# Editing a nanobody against the Sphingomonas plasmid stabilization protein ParE

Target, ParE: MARLRISRLAGGDLDEIRVVGEERFGPAATLRHLGSLGRAFDLLRDQPLAGQARPEYGEGIRSITRRPHRILYRLVHGEVEIVRVIHAARDARLDLTDDE

Starting nanobody, numbered sequentially along the chain: QVQLQESGGGTVQPGGSLKLSCSAAPELFRRIYSHGWFRQAPGQEREFVAGIKSLGDKTYYADSVKGRFTISRDNAMNAVYLQMNSVKAEDTAVYYCAAQTGDGTVDDDKYYDYWGQGTQVTVSS

Modelled complex:
């Protein structure tokens, strides 16, 4: 079972998902969706290669989807690093490199 | 500098209640996968008390505190709380808040990269 880590950018993404979700759908629905994302992270620990390879986002980047979001991750020194969690309709390279 | 800070420790009578708080720097709080409370009494090893995962808020408790303590997470305050009810003499200890940005086992202190300085809880008549 690989270890999993949340990057700084992914942490921000998850916080935004929580804030927007609570505003639009209420806290209970948002908590359930965040739980679904957490279970996807559990899957990635067990099966790090379960996601689709996404070299267009960078070397080693892979993805899995939990609608409406897509989880972007990579393997670093035997760990799963969650790189971004983005809305699937906004799955563009610029979203991944939002450093500014 | 200070990444996690506990507050709320003190003296409480047996059967009483006390609420501990753990505030995190905002940048760290967004990355925390699991928060934990640990405690250590003089001459004893540090032991797990309670933990909470940031995604879905699933909670975990040591058997010794189940039904008496409640852990909760407040995203607006970047904080985690430990509500201690029906306290006993055996709950006397220094309580540490801890956090990990990885997904190590929630009750194993070796997976926690960030630690508070500790706050003393004393249960006395």
């Amino acid at each position: 079972m690989a270890r999993l880590r949340i990057s700084r950018l992914a942490g921000g993404d998850l916080d935004e998902i929580r804030v927007v979700g609570e505003e639009r759908f209420g806290p209970a629905a948002t908590l359930r969706h965040l739980g679904s994302l957490g279970r996807a992270f559990d899957l990635l620990r067990d099966q790090p290669l379960a996601g689709q390879a996404r070299p267009e986002y960078g070397e080693g980047i892979r993805s899995i989807t939990r609608r409406p979001h897509r989880i972007l991750y990579r393997l670093v020194h035997g760990e799963v690093e969650i790189v971004r969690v983005i809305h699937a309709a906004r799955d563009a390279r610029l979203d991944l490199t939002d450093d500014e | 500098q200070v990444q996690l800070q506990e507050s709320g420790g003190g003296t409480v009578q047996p059967g009483g209640s006390l609420k501990l708080s753990c505030s995190a720097a905002p940048e760290l709080f967004r990355r925390i996968y699991s928060h934990g409370w640990f405690r250590q009494a003089p001459g004893q090893e540090r032991e797990f008390v309670a933990g909470i995962k940031s995604l879905g808020d699933k909670t975990y408790y040591a058997d010794s505190v189940k039904g008496r303590f409640t852990i909760s997470r407040d995203n607006a305050m970047n904080a985690v709380y430990l509500q201690m009810n029906s306290v006993k003499a055996e709950d006397t200890a220094v309580y540490y808040c801890a956090a990990q940005t990885g997904d190590g086992t929630v009750d194993d202190d070796k997976y926690y990269d960030y630690w508070g300085q500790g706050t003393q809880v004393t249960v006395s008549s």

All structures here, and every gain, loss or tie in binding, are computed estimates rather than measurements.

## D103Q

Here is what D103Q does to the starting design, our initial reference: it lowers predicted affinity. The binder's Asp103, in CDR3, lies against target Arg3, Leu4 and Arg45, hydrogen-bonding to the Leu4 backbone and forming a salt bridge with Arg45. Glutamine is longer and uncharged, but the candidate cannot be placed reliably on the target, so the cause of the loss is uncertain.

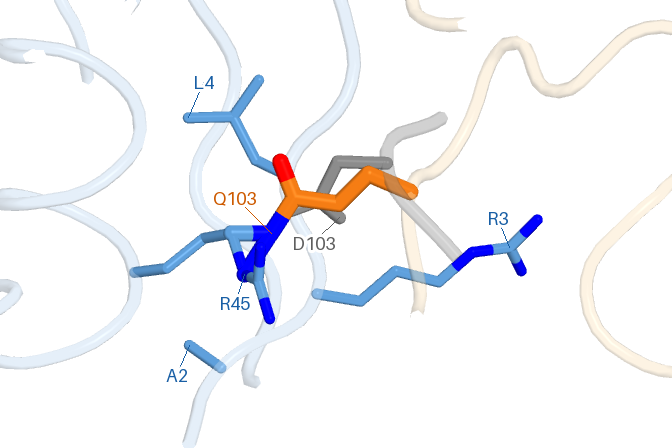
D103Q beside target Arg3, Leu4 and Arg45, with the old side chain in gray, the new one in orange and target residues in blue. Here and below, any dashes link polar atoms that lie close in one sampled model; the text follows the consensus of the predictions, so the two can differ.

## D103E

The D103E candidate is classed as neutral for predicted affinity. Glutamate keeps the negative charge and extends it by a methylene group. It might still pair with target Arg45, but the modelled arrangement is too uncertain to tell. The reference keeps aspartate.

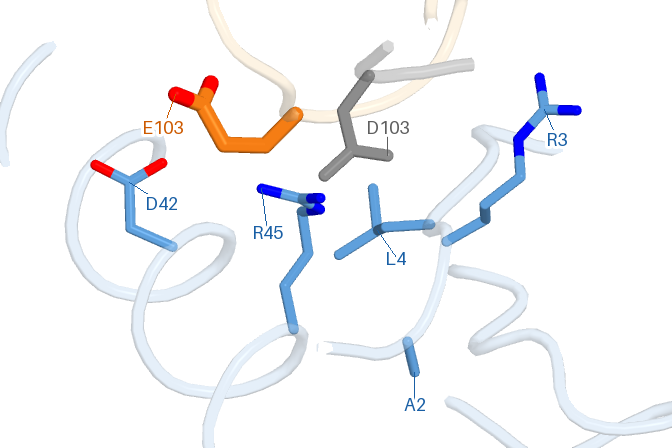
D103E with target Leu4, Asp42 and Arg45.

## G56N

For G56N, the computed call is worse. The binder's Gly56, in CDR2, only grazes target Leu31, Leu34 and Gly35, and the asparagine candidate has no dependable docked structure. A side chain may crowd this helical surface, or the loop may need the backbone freedom of glycine.

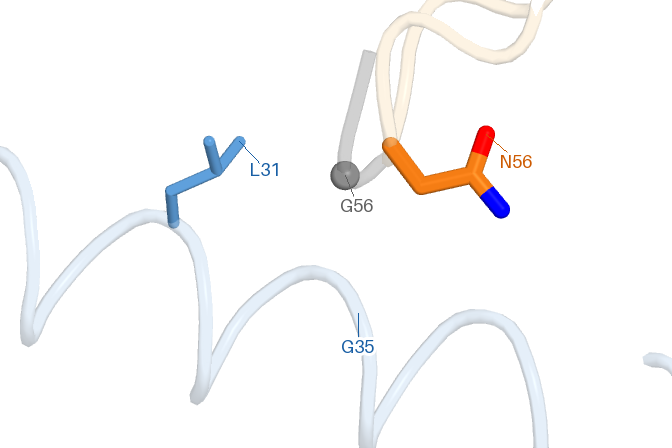
G56N near target Leu31 and Gly35.

## D113L

The D113L variant is predicted to bind about as strongly as the reference. The binder's Asp113, in CDR3, just brushes target Arg5, and leucine finds no lasting contact. Binder Arg31 also loses its hydrogen bond to the backbone of target Ile6, at no evident cost. Position 113 appears peripheral, and the edit is not kept.

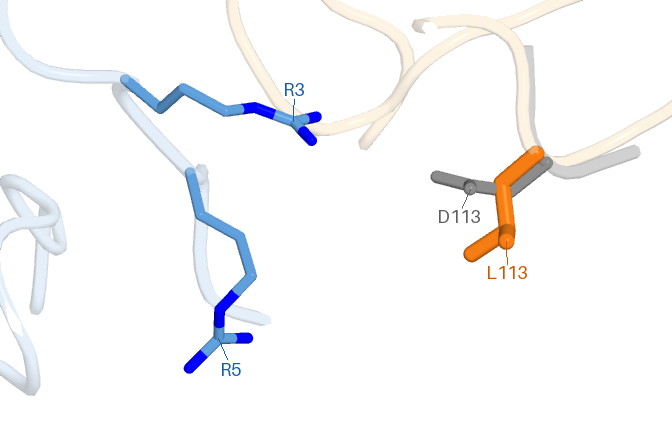
D113L with target Arg3 and Arg5.

## Y33E

The modelled complex with Y33E is less tight than the reference complex. The binder's Tyr33, in CDR1, rests against target Ile6, whereas the glutamate candidate yields no trustworthy placement. A carboxylate is plausibly a poor partner for this nonpolar surface, especially with the target's Asp42 nearby.

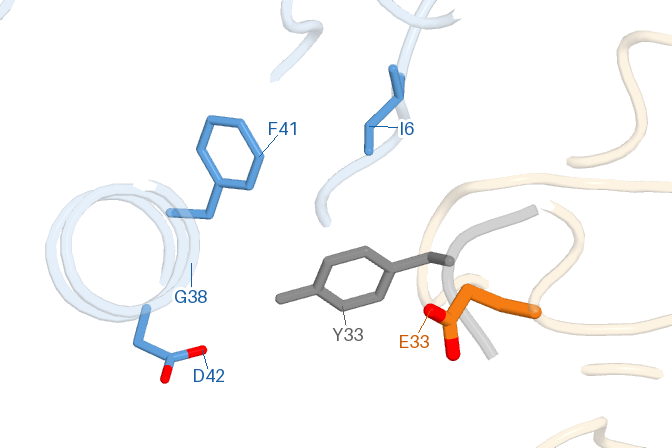
Y33E among target Ile6, Gly38, Phe41 and Asp42.

## R31S

For R31S, the model expects binding to fall. The binder's Arg31, in CDR1, hydrogen-bonds to the backbone of target Ile6 and lies along Ser7 and Arg8. Serine is probably too short to cover that stretch, although the candidate's position on the target is too doubtful to confirm this.

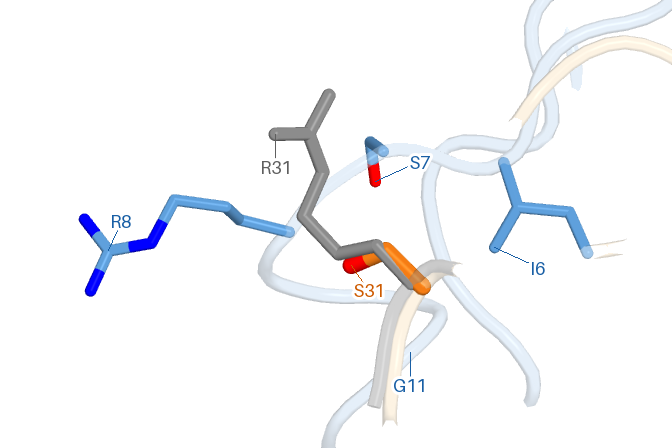
R31S alongside target Ile6, Ser7 and Arg8.

## D103N

Here is what D103N does: it leaves predicted affinity about unchanged. Asparagine has the shape of aspartate without the charge. It preserves the hydrogen bonds to the backbone of target Leu4, loses the Arg3 contact, and replaces the salt bridge to Arg45 with a hydrogen bond from its own backbone. Binder Tyr33 gains a hydrogen bond to the backbone of target Gly38.

The charge at position 103 thus seems dispensable, and its removal alone cannot account for the glutamine result. The reference stands.

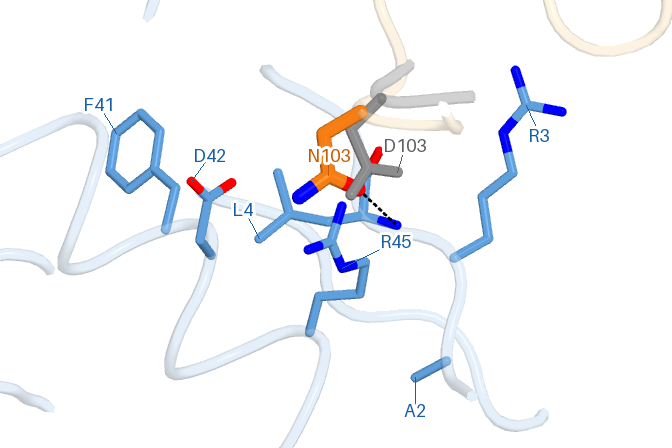
D103N with target Leu4, Asp42 and Arg45.

## L55F

The L55F candidate is classed as affinity-enhancing in the prediction. The binder's Leu55, in CDR2, sits in a nonpolar patch formed by target Leu14, Leu34, Gly38 and Phe41. Phenylalanine contacts Leu14, Gly38 and Phe41, though not Leu34 in this structure. Since it reaches no new partner, the gain likely comes from a broad, flat ring filling the patch more fully. This candidate becomes the reference.

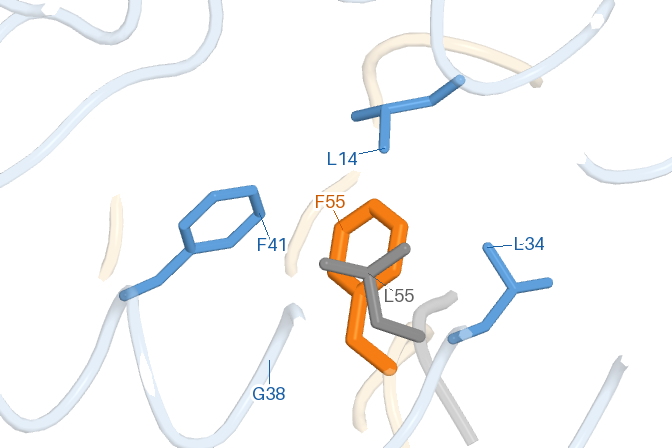
L55F among target Leu14, Leu34, Gly38 and Phe41.

## Y33L

For Y33L, the computed call is far better. In the current reference, binder Tyr33 touches target Leu4, Ile6 and Phe41 and hydrogen-bonds to Asp42. Leucine keeps only the Leu4 and Ile6 contacts, but the surrounding interface shifts. Binder Arg31 settles against target Ile6, Phe55 reaches target Leu34, and the Ser54 backbone bonds to target Arg18. In exchange, Arg31 leaves target Arg8, and binder Thr101 and Asp103 each give up a hydrogen bond to the target strand's backbone.

A compact nonpolar side chain may let the neighboring loops seat more comfortably, outweighing the lost polar contacts. The reference now carries Y33L and L55F.

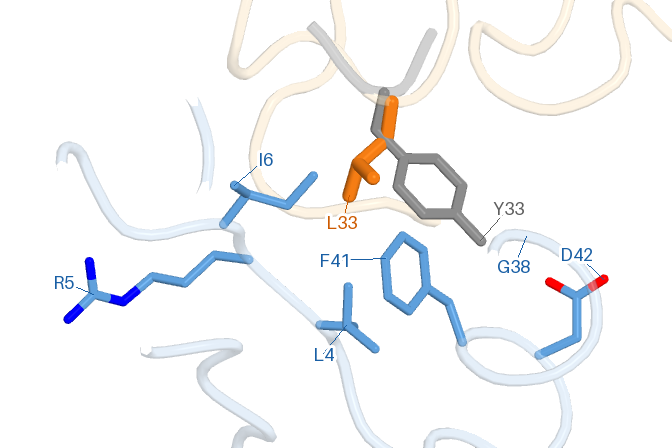
Y33L with target Leu4, Ile6, Phe41 and Asp42.

## F55Y

The F55Y variant is predicted to bind far less strongly than the reference. Binder Phe55 now contacts target Ile6, Leu14, Arg18, Leu34 and Phe41. Tyrosine retains all but Arg18, while binder Ser54 loses its bond to that arginine and binder Arg31 parts from target Ser7. The added hydroxyl gains no hydrogen bond to the target, so it probably pays for leaving water and displaces the loop as well.

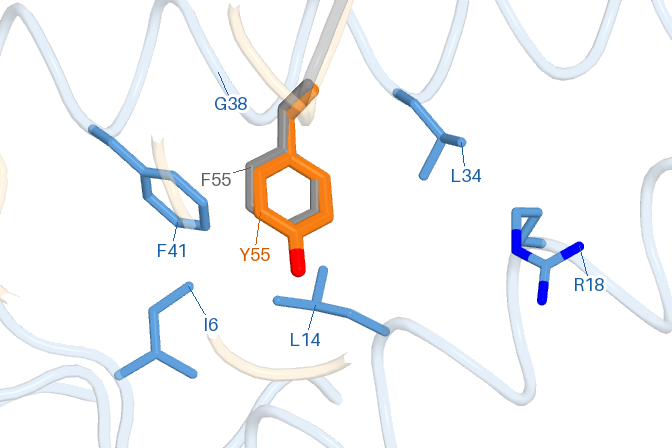
F55Y among target Ile6, Leu14, Arg18, Leu34 and Phe41.

## G102M

The modelled complex with G102M is tighter than the reference complex. The binder's Gly102, in CDR3, makes only glancing contact with target Arg3 and Leu4. Methionine extends across Arg3, Arg5 and Glu79. Although these residues end in charges, their stems are hydrocarbon, and a flexible nonpolar chain can plausibly bury that surface. G102M joins Y33L and L55F in the reference.

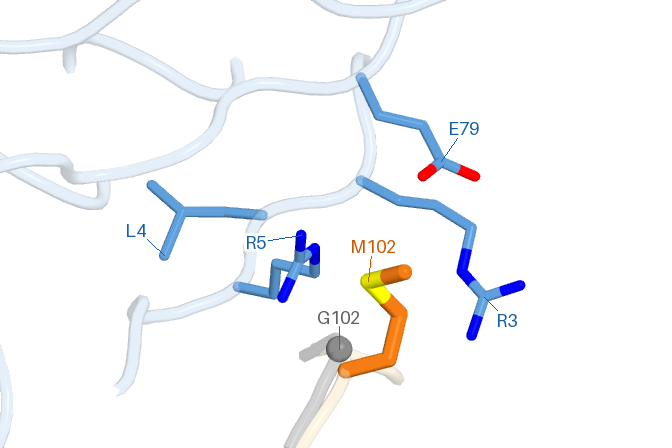
G102M with target Arg3, Leu4, Arg5 and Glu79.

## F55Q

For F55Q, the model expects binding to fall steeply. The ring of binder Phe55, which spans the patch around target Leu14, Leu34 and Phe41, gives way to a flexible polar amide, and no reliable complex emerges. As with tyrosine, the likely difficulty is a polar group in nonpolar surroundings, compounded here by the loss of the ring.

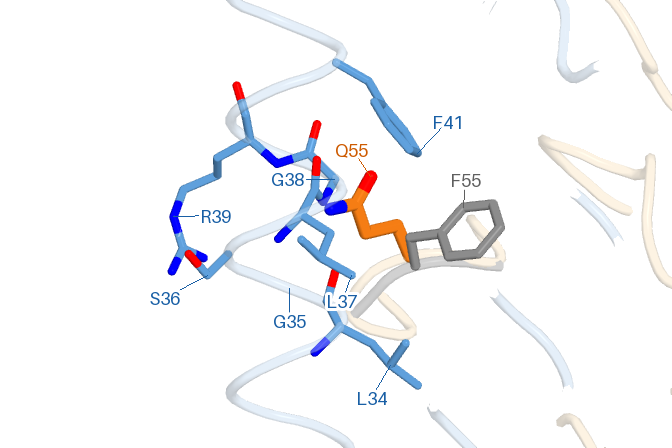
F55Q, with the variant laid onto the earlier design's pose, near target Leu34, Gly38 and Phe41.

## D103A

Here is what D103A does: it keeps predicted affinity about level. Alanine cannot form the salt bridge to target Arg45 and no longer packs against Leu4, yet it still touches Arg45 and keeps the backbone-to-backbone hydrogen bond with Leu4. Elsewhere, binder Lys53 forms a salt bridge with target Asp42, and framework Asn75 hydrogen-bonds to target Arg18, which may compensate.

Together with D103N, this suggests that backbone pairing matters more here than the side chain. Aspartate stays in the reference.

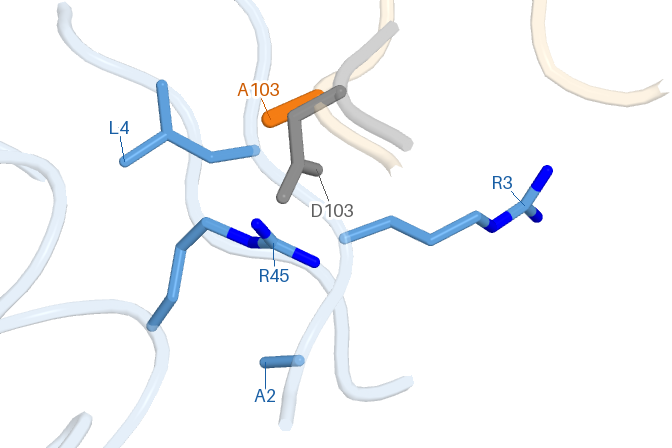
D103A beside target Arg3, Leu4 and Arg45.

## S54Q

The S54Q candidate is classed as affinity-reducing by the computation. The binder's Ser54, in CDR2, hydrogen-bonds through its backbone to target Arg18, whereas glutamine holds no steady contact. Binder Arg31, Phe55 and Asp57 also lose touch with target Ile6, Arg18 and Leu31, respectively. Any residue has the backbone atoms for this bond, so its loss suggests a change in the loop's shape or position.

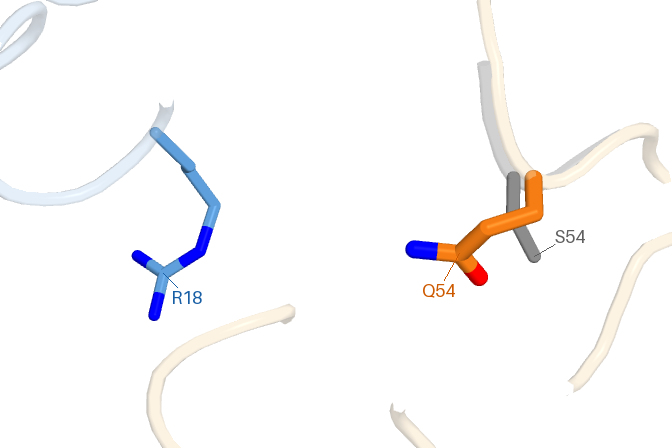
S54Q with target Arg18.

## F55H

For F55H, the computed call is far worse. Histidine offers a flat ring in place of binder Phe55, but it is smaller and carries polar nitrogens, and the candidate cannot be docked with confidence. The tyrosine, glutamine and histidine results all point to a need for pure hydrocarbon against target Leu14, Leu34 and Phe41; aromaticity alone appears insufficient.

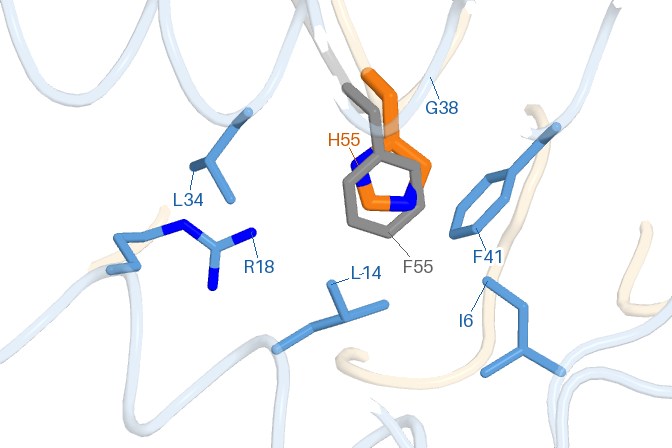
F55H among target Ile6, Leu14, Leu34 and Phe41.

## R30S

The R30S variant is expected to bind much less strongly than the reference. The binder's Arg30, in CDR1, lies against target Gly11 and Asp15 and forms a salt bridge with the latter. Serine touches both, adds Leu14 and hydrogen-bonds to the Asp15 backbone, but cannot pair charges.

The interface rearranges too. Binder Arg31 regains its bond to the target's Ile6 backbone and its Arg8 contact, while binder Glu27 leaves Arg8. Binder Phe55 trades target Leu14 for Gly38, and Ser54 loses its bond to target Arg18. The new contacts apparently cannot replace the salt bridge and the alignment it may maintain.

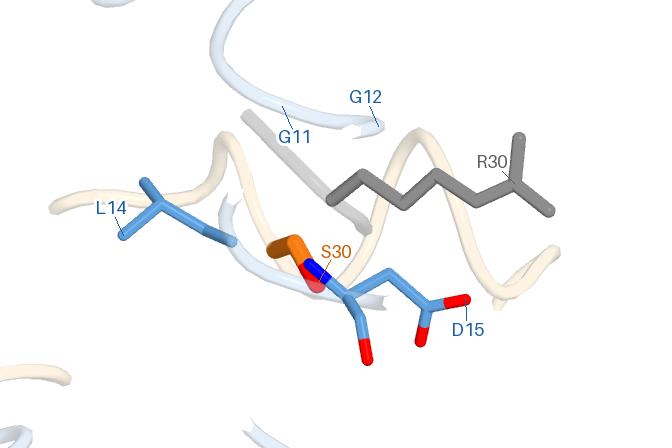
R30S with target Gly11, Leu14 and Asp15.

## S54G

The modelled complex with S54G is less tight than the reference complex. Like glutamine, glycine loses the backbone bond to target Arg18, and binder Phe55 and Asp57 again part from target Arg18 and Leu31. Easing the proximity of like charges between framework Arg73 and target Arg18 does not make up for this. Since both a larger and a smaller residue fare worse, serine probably helps hold CDR2 in shape.

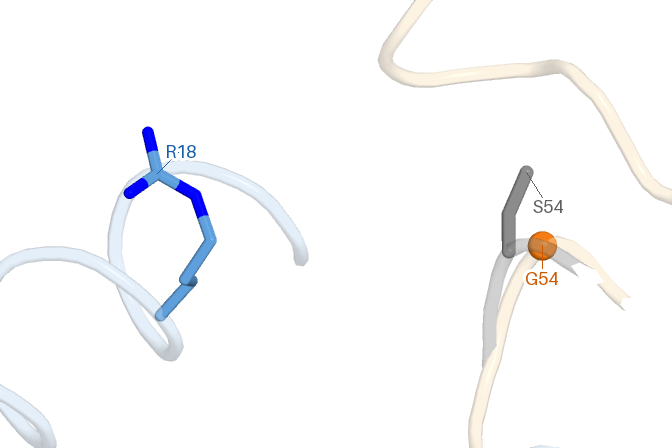
S54G with target Arg18.

## L33I

For L33I, the model expects binding to fall sharply. Isoleucine contacts target Leu4 and Ile6 just as binder Leu33 does, though binder Phe55 loses target Arg18 and framework Asn75 loses its hydrogen bond to target Asp15. These changes hardly explain so large a drop. Branching closer to the backbone may alter how CDR1 sits.

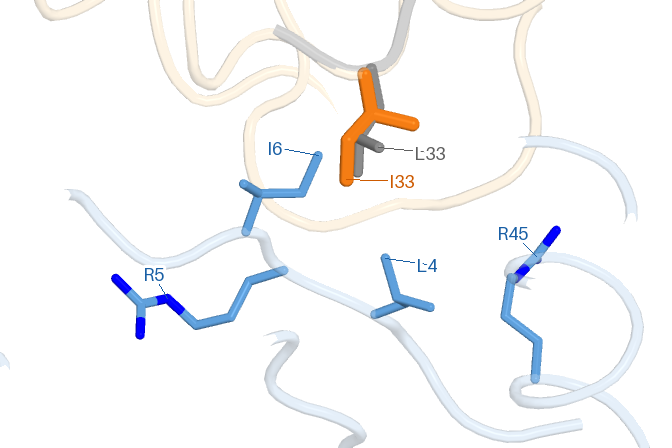
L33I with target Leu4, Arg5, Ile6 and Arg45.

## The final design and what ParE wants

The best design overall carries Y33L, L55F and G102M. It is predicted to bind far better than the starting nanobody, with a confidently modelled interface.

Final sequence: QVQLQESGGGTVQPGGSLKLSCSAAPELFRRILSHGWFRQAPGQEREFVAGIKSFGDKTYYADSVKGRFTISRDNAMNAVYLQMNSVKAEDTAVYYCAAQTMDGTVDDDKYYDYWGQGTQVTVSS

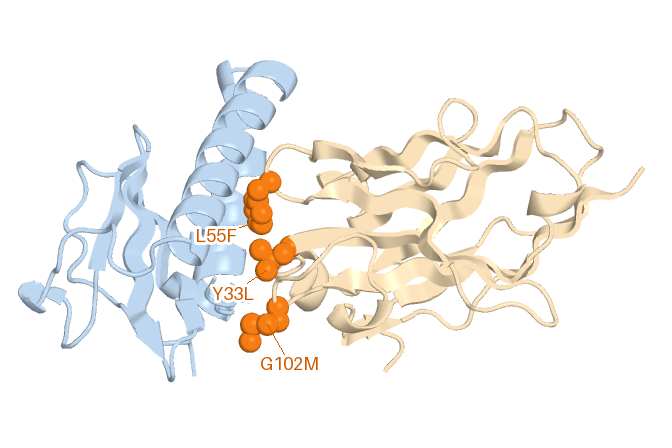
The whole final complex, with the target in pale blue, the binder in pale orange and the side chains that differ from the start as orange spheres.

The predictions favor nonpolar side chains of particular shapes at the heart of the interface. Binder position 55 does best with phenylalanine against target Ile6, Leu14, Leu34 and Phe41. Position 33 does best with leucine against target Leu4 and Ile6. At position 102, methionine improves on glycine, lying across target Arg3, Arg5 and Glu79.

Around these, the predictions favor keeping binder Arg30 for its salt bridge to target Asp15, Arg31 for its reach along target Ile6 and Ser7, and Ser54 and Gly56 on either side of Phe55. Position 103 pairs with the target's Leu4 backbone and accepts aspartate, asparagine, alanine or, with a less certain structure, glutamate. Position 113 appears to matter little.

They disfavor polar groups at position 55, even a lone hydroxyl, as well as glutamate or isoleucine at 33, glutamine at 103, and shortening either Arg30 or Arg31 to serine.